Scientist: A proline set in a strand stands out at this site on the DUF2283 domain-containing protein from Actinomycetes, and the binder is an antibody Fv.

The target is: MTPIRVRYDADADAAYFCFADVIHPGEAVLTVPVGGVSIDGIVNLDVDAQGRLLGLEVLNARRLLRPEILPSE

The starting design is: VH: QVQLVQSGAEVRKPGASVTVSCKTSGYNIAIYDYVWVRQAPGQGLEWMGVIKPTFGRQYFAQKFKGRVTLTRDTSTSTVFMELSSLRSDDTAIYYCARISYVQDGDDPSYVFEFWGQGTLVTVSS VL: DIVMTQSPLSLPVTPGEAASISCRSSQSLSFLFVPNFLDWYLQKPGQSPQLLIYLGSYRFTGVPHRFSGSGSGTEFTLKISRVEAEDVGVYYCMQSHHYYTFGQGTKVEIK

Here is the predicted structure of the unmutated complex.
Amino acid sequence: MTPIRVRYDADADAAYFCFADVIHPGEAVLTVPVGGVSIDGIVNLDVDAQGRLLGLEVLNARRLLRPEILPSE
Amino acid sequence: QVQLVQSGAEVRKPGASVTVSCKTSGYNIAIYDYVWVRQAPGQGLEWMGVIKPTFGRQYFAQKFKGRVTLTRDTSTSTVFMELSSLRSDDTAIYYCARISYVQDGDDPSYVFEFWGQGTLVTVSS
Amino acid sequence: DIVMTQSPLSLPVTPGEAASISCRSSQSLSFLFVPNFLDWYLQKPGQSPQLLIYLGSYRFTGVPHRFSGSGSGTEFTLKISRVEAEDVGVYYCMQSHHYYTFGQGTKVEIK
């Protein structure tokens, strides 16, 4: 089983969806923006040197994501 | 208007460390990527590293890995670059730049849109 | 790491003439359906760099139409259709496919 970890940075209002158990510093070599005229925020794809998706970053996360997706403490 | 204002010139001896600051205003710096680029006298531009929005993730050119630390302070809208174990060939102008999202039609991109004025760091015996 | 190679490294031009600068990468700068991850910057004397072209061919806001970018894969060209005095400076290509790497720069100057 591979549950997707979601991390939230309140300073940036950014959520990060991890597609790997561990993302080591420096593994993400390419960030590809996913722009759209209908969303009020930015979605970025982090990609490793082999072209595989490592994670997905959502900026303006409280606007773009349903509240139950964001980690609670 | 976006402006990046860097700290003043620095002189250091080999083996020391230096920190260059890059201050901006009018927005939350945590939502942007910031890069550091240096230029040795009479030489070209050399990318050193980037600090990204989520958790201040940092990535570095292999040449600088282990010697460069990038940080940010959202309360003062300032990004910092620390270079340690200085050598004489680290003498250069150090630039900060903010990466901006741009889109023409359906093709988005990230570009180095706003640059600081540069900070001369001189490493001499 | 991706190596970026520019030619020529020095380009003296007469005002009103065209100029052409080439840039070659050690590996392809495309990823899936996304356009080439190649930008062009100009550093005028005594100034910080400024963006001219992104994704190989898109002119950045405010950049004069005499600047055009072309190419794909590993070979890219910046053209200035009619060089003006304010175009003097050093032109850099930069790849953003695997972190960032600048070319060596091409110094354009009036002869």

How do they meet?

Colleague: All structures and binding outcomes here are computed predictions, with no assay behind them. Numbering runs sequentially along each chain. That proline, target Pro33, lies against VH Tyr101, Pro108 and Tyr110 in CDR-H3. CDR-H2 reaches the target's Asp9, Tyr16, Asp46 and Glu57, while VL covers the area around target Val29 and Leu30.

Scientist: Does VH Q103E leave binding unchanged?

Colleague: Yes, the prediction is about the same. This CDR-H3 glutamine only grazes target Gly36, whereas glutamate hydrogen-bonds to its backbone. A bond at a loop's edge may gain little over one to water. The starting design remains the current lead.

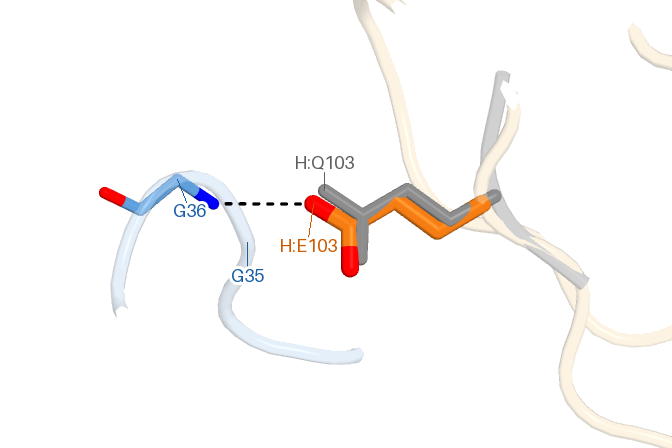
VH Q103E near target Gly35 and Gly36, with the old side chain gray, the new one orange and target residues blue. Only one of the repeated predictions is pictured each time, with dashes for its possible hydrogen bonds; the text counts only contacts that most of the models share.

Scientist: Should a variant with VH K52F, VH P108E and VL Y99W bind worse than the current lead?

Colleague: Yes, far worse by prediction, and it cannot be placed reliably. In the lead, VH Lys52 hydrogen-bonds to target Thr31, VH Pro108 rests on Pro33, and VL Tyr99 bonds to the backbone of Gly26 and Val29. Losing a donor, putting charge against proline or enlarging a ring could each hurt, but their effects cannot be separated.

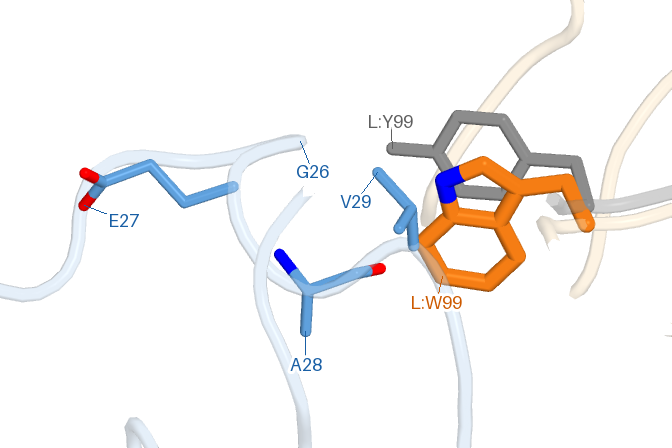
VL Y99W, laid onto the earlier design's pose, beside target Gly26, Glu27, Ala28 and Val29.

Scientist: Is the binder improved by VH A30M, VH P108M and VL F31N?

Colleague: It appears not: predicted binding falls sharply, again with an uncertain placement. VH Ala30 originally meets target Ala12, and VL Phe31 sits among Leu30, Val32, Val47 and Gly51, a greasy patch that seems ill-suited to asparagine. Both collapsed variants replace VH Pro108, which makes it a suspect without isolating it.

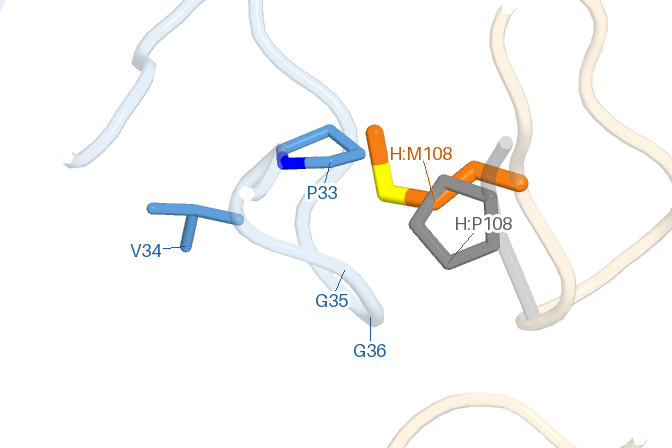
VH P108M beside target Pro33, Val34, Gly35 and Gly36.

Scientist: Does VL H98R leave binding where it is?

Colleague: Yes, essentially, in the model. In CDR-L3, arginine keeps histidine's contact with target Val29 and reaches Ala49, while VL Tyr99 gains a bond to the Ala28 backbone. The new charge finds no acidic partner, perhaps explaining the lack of benefit. The lead stays.

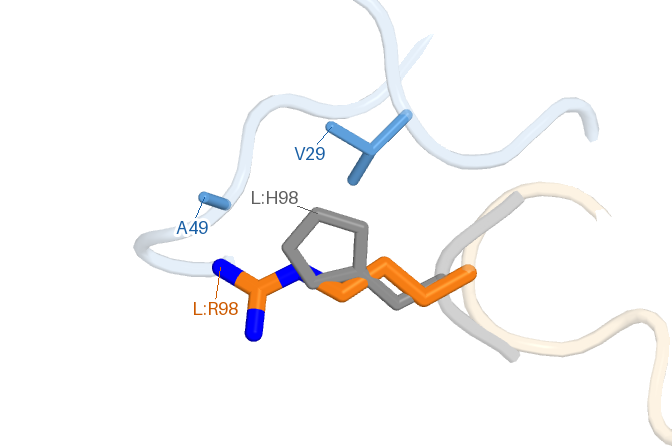
VL H98R with target Val29 and Ala49.

Scientist: Would we expect VH P53R to bind worse?

Colleague: No, it is predicted to bind far better, and becomes the current lead. Proline in CDR-H2 touches target Leu59; arginine spans both Leu59 and Ala12. VH Ala30 shifts from Ala12 to Asp11, while VH Asn28 and Lys52 lose their hydrogen bonds to Asp11 and Thr31. Arginine's long stem may cover the nonpolar surface better, and its charge may suit the acidic surroundings, though no new salt bridge appears.

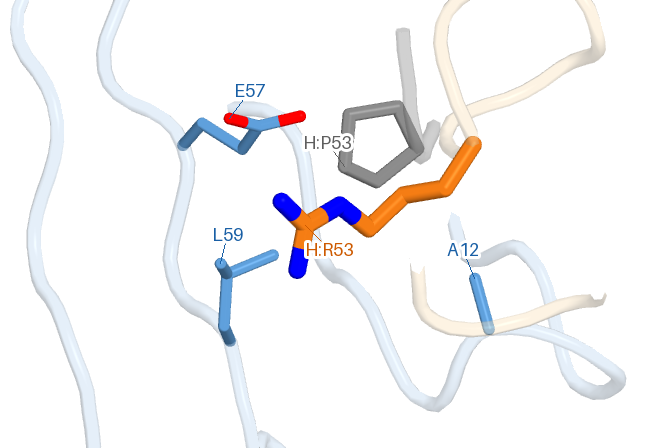
VH P53R with target Ala12, Glu57 and Leu59.

Scientist: Does VH Y101W improve on that?

Colleague: Apparently not; modelled binding worsens. In the current lead, this CDR-H3 tyrosine leans on target Ile42. Tryptophan touches Pro33 as well, so lost contact is no explanation. Its larger ring may fit less comfortably.

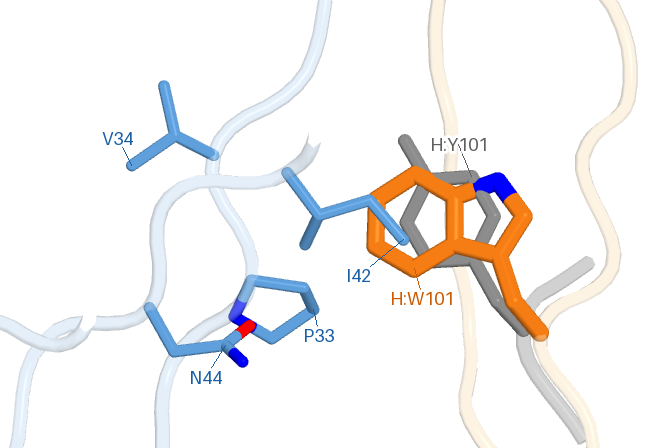
VH Y101W among target Pro33, Val34, Ile42 and Asn44.

Scientist: Do VH R57W, VL S30A and VL H97G together leave binding unchanged?

Colleague: Yes, the prediction hardly moves, so the lead stands. VH Arg57 gives up salt bridges to target Asp46 and Glu57, and tryptophan lies against Tyr16. VH Phe55 also reaches Tyr16, and VH Tyr59 meets Ala28. VL position 30 stays clear of the target, and 97 only brushes it. New aromatic contact may offset the lost charge pairing.

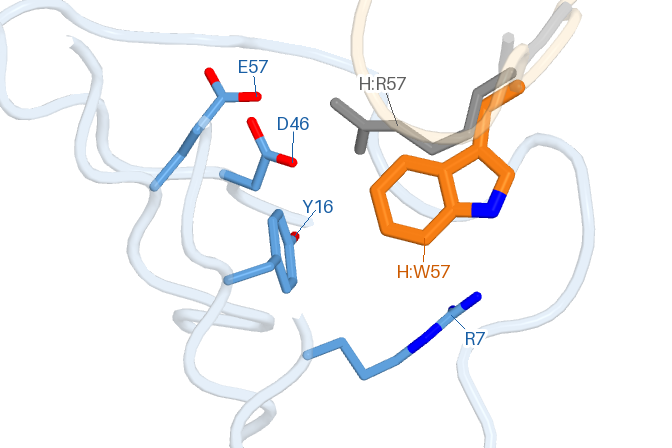
VH R57W with target Arg7, Tyr16, Asp46 and Glu57.

Scientist: Should VH Y101E bind worse than the current lead?

Colleague: Yes, it is predicted to be worse. Glutamate still touches target Ile42, and VH Pro108 gains Val34, but VL Tyr99 loses its close fit against Gly26. A carboxylate beside a nonpolar side chain probably pays for shedding water without much return.

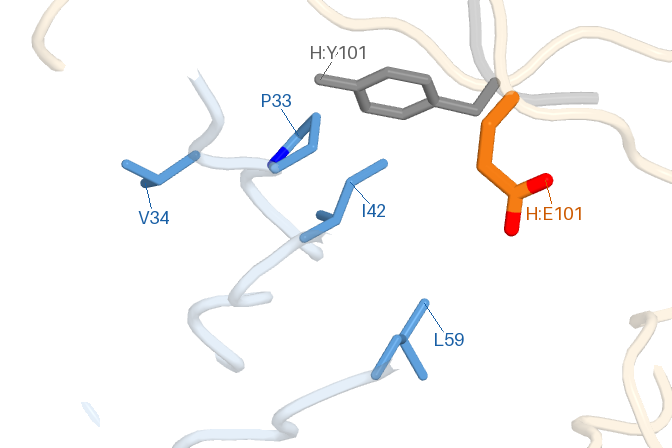
VH Y101E with target Pro33, Val34, Ile42 and Leu59.

Scientist: Is the opposite charge, VH Y101K, an improvement?

Colleague: It appears not; computed binding drops. Lysine leaves target Ile42 to touch Gly41 and form a salt bridge and backbone hydrogen bond with Asp40. VH Lys52 regains Thr31, but VH Arg53 loses Ala12 and VH Asp106 loses Gly36. The new polar bonds seem a poor exchange for a ring on Ile42.

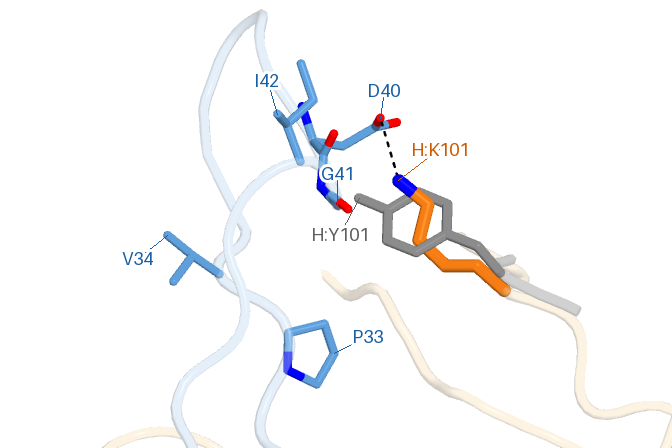
VH Y101K with target Pro33, Asp40, Gly41 and Ile42.

Scientist: Does VH Y101F leave binding unchanged?

Colleague: Yes, about level in the prediction. Phenylalanine keeps target Ile42 and adds Pro33. Taken with the other substitutions, this suggests a six-membered aromatic ring matters here and the hydroxyl is dispensable. The lead keeps tyrosine.

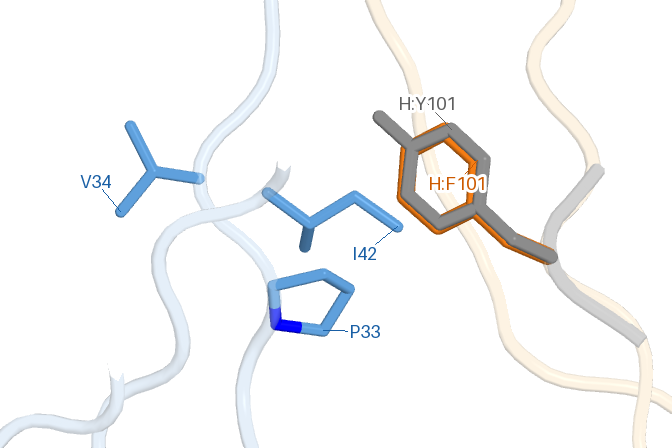
VH Y101F with target Pro33, Val34 and Ile42.

Scientist: Would adding a hydroxyl, with VH F55Y, weaken binding?

Colleague: Yes, the predicted loss is large. This CDR-H2 phenylalanine lies along target Arg7, Tyr8 and Asp9, with a backbone hydrogen bond to Asp9. Tyrosine keeps only Arg7, while VH Arg53 loses Ala12 and VH Thr54 loses Ala14. The hydroxyl may have no room, displacing the loop.

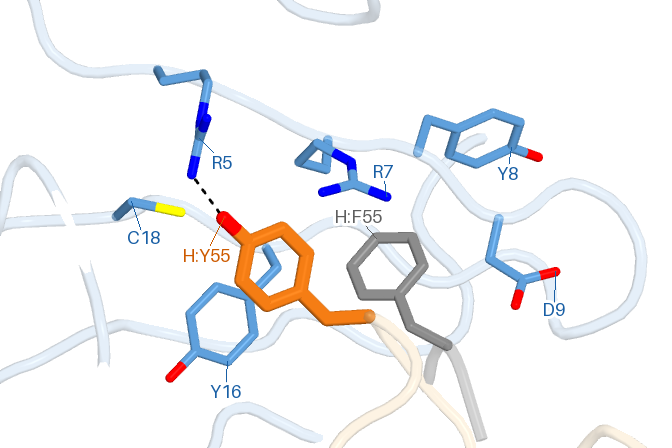
VH F55Y with target Arg7, Tyr8, Asp9 and Tyr16.

Scientist: Is the binder improved by VH I31F, VL F31L and VL H97N?

Colleague: Apparently not; expected binding is about the same, and none is kept. VH position 31 still meets target Ala12, and VL 97 stays marginal. VL Leu31 merely skims Leu30, giving up phenylalanine's hydrophobic patch, while VH Lys52 regains its bond to Thr31. Either that patch is less critical than it looks or something else compensates.

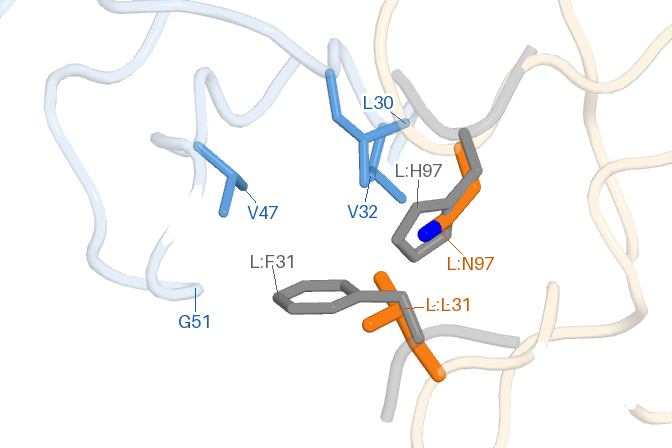
VL F31L and H97N with target Leu30, Val32, Val47 and Gly51.

Scientist: Does VL S30R leave binding as it is?

Colleague: Yes, as modelled. Neither serine nor arginine at this CDR-L1 position makes lasting contact with the target, so the charge presumably has little to act on.

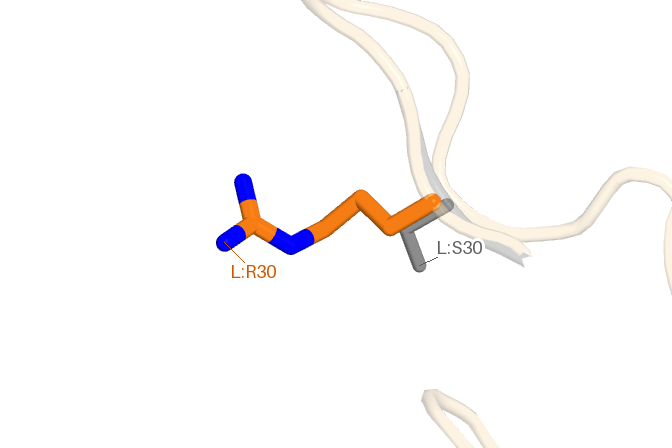
VL S30R, with no target residue close enough to be drawn.

Scientist: Should VH A30T with VL H97L and VL H98R bind worse?

Colleague: Yes, worse by prediction. VH Thr30 adds a backbone hydrogen bond to its contact with target Asp11, and VL 97 remains peripheral. However, VL Arg98 trades Val29 for Ala49, VL Phe31 loses Val32, and VL Tyr99 loosens from Gly26. A poorer VL fit may outweigh the new bond. H98R alone was neutral on the starting design, and no single change can be blamed.

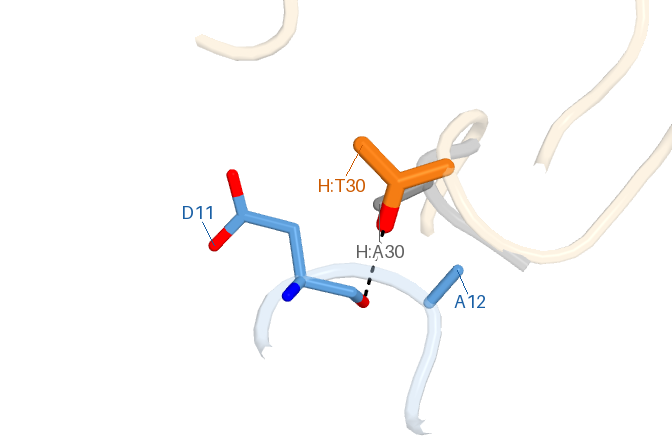
VH A30T with target Asp11 and Ala12.

Scientist: Is the binder improved by VH K52R, R57W and Q103E?

Colleague: It appears so: predicted binding improves, and all of them enter the current lead. VH Lys52 only grazed target Thr31, but Arg52 takes over the salt bridges to Asp46 and Glu57 that Arg57 held. VH Trp57 covers Tyr16, Ile23 and Pro25, VH Phe55 gains Tyr16, and VH Tyr59 gains Pro25 and Ala28. VH Glu103 makes no steady contact. Since R57W brought no gain in the variant lacking Arg52, I infer that combining aromatic contact with charge pairing helps, though no variant isolates that pair.

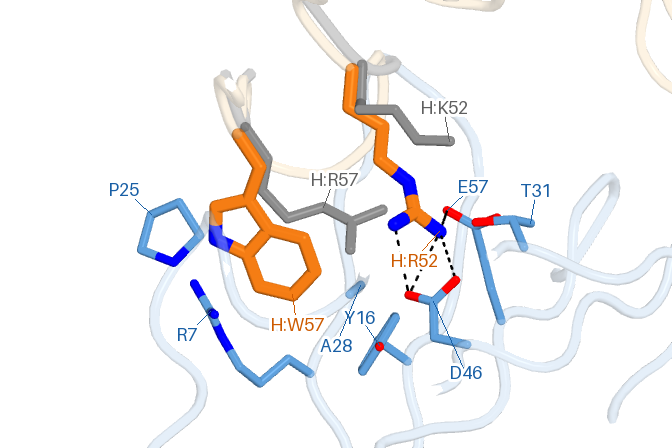
VH R57W and K52R with target Tyr16, Pro25, Asp46 and Glu57.

Scientist: Do VH D33N, VL S30A and VL P35L leave binding unchanged?

Colleague: Yes, the prediction is much the same, so they are not kept. VH 33 and VL 30 stay off the target, and VL Leu35 newly brushes Val32. VH Arg53 and VL Tyr99 gain bonds to the backbone of Ala12 and Ala28, respectively, but VH Tyr59 loses Pro25 and Ala28, and VH Asp106 loses Gly36. These shifts may cancel.

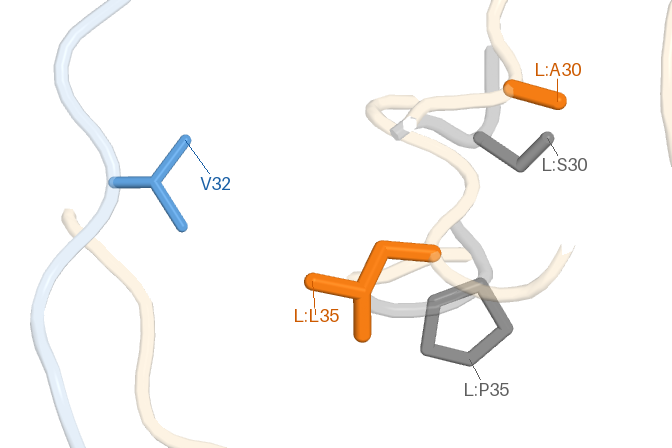
VL P35L and S30A with target Val32.

Scientist: Which design comes out best overall?

Colleague: The one carrying VH K52R, P53R, R57W and Q103E, with VL unchanged. It is predicted to bind far better than the start, with a confidently modelled interface.

Its sequence is: VH: QVQLVQSGAEVRKPGASVTVSCKTSGYNIAIYDYVWVRQAPGQGLEWMGVIRRTFGWQYFAQKFKGRVTLTRDTSTSTVFMELSSLRSDDTAIYYCARISYVEDGDDPSYVFEFWGQGTLVTVSS VL: DIVMTQSPLSLPVTPGEAASISCRSSQSLSFLFVPNFLDWYLQKPGQSPQLLIYLGSYRFTGVPHRFSGSGSGTEFTLKISRVEAEDVGVYYCMQSHHYYTFGQGTKVEIK

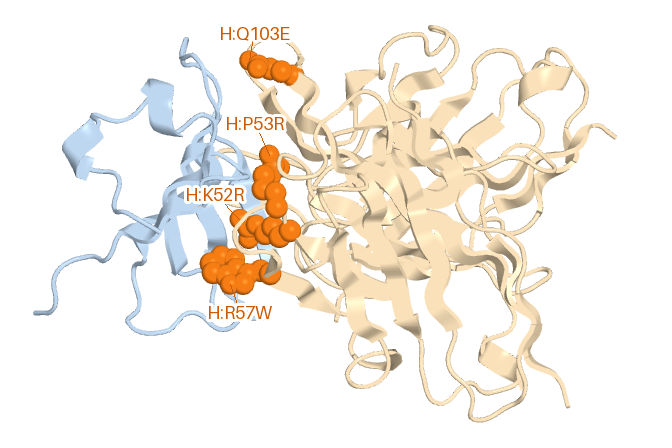
The whole final complex, with the target pale blue, the binder pale orange and side chains that differ from the start as orange spheres.

Scientist: So what does this target want from a binder?

Colleague: The predictions favor a CDR-H2 with arginine at VH 53 across target Ala12 and Leu59, and phenylalanine at VH 55 along Arg7 to Asp9. They also favor arginine at VH 52 facing Asp46 and Glu57, together with tryptophan at VH 57 over Tyr16, Ile23 and Pro25. In CDR-H3, they prefer tyrosine or phenylalanine at VH 101 against Ile42, while VH Pro108 and Tyr110 cover Pro33. VL Tyr99 supplies backbone hydrogen bonds, and VL Phe31 covers the Leu30 patch, though neither was changed alone.

They argue against tyrosine at VH 55 and against charge or tryptophan at VH 101, and they urge caution in replacing VH Pro108. An extra hydrogen bond, or a change away from the interface such as at VL 30, offers little predicted gain by itself.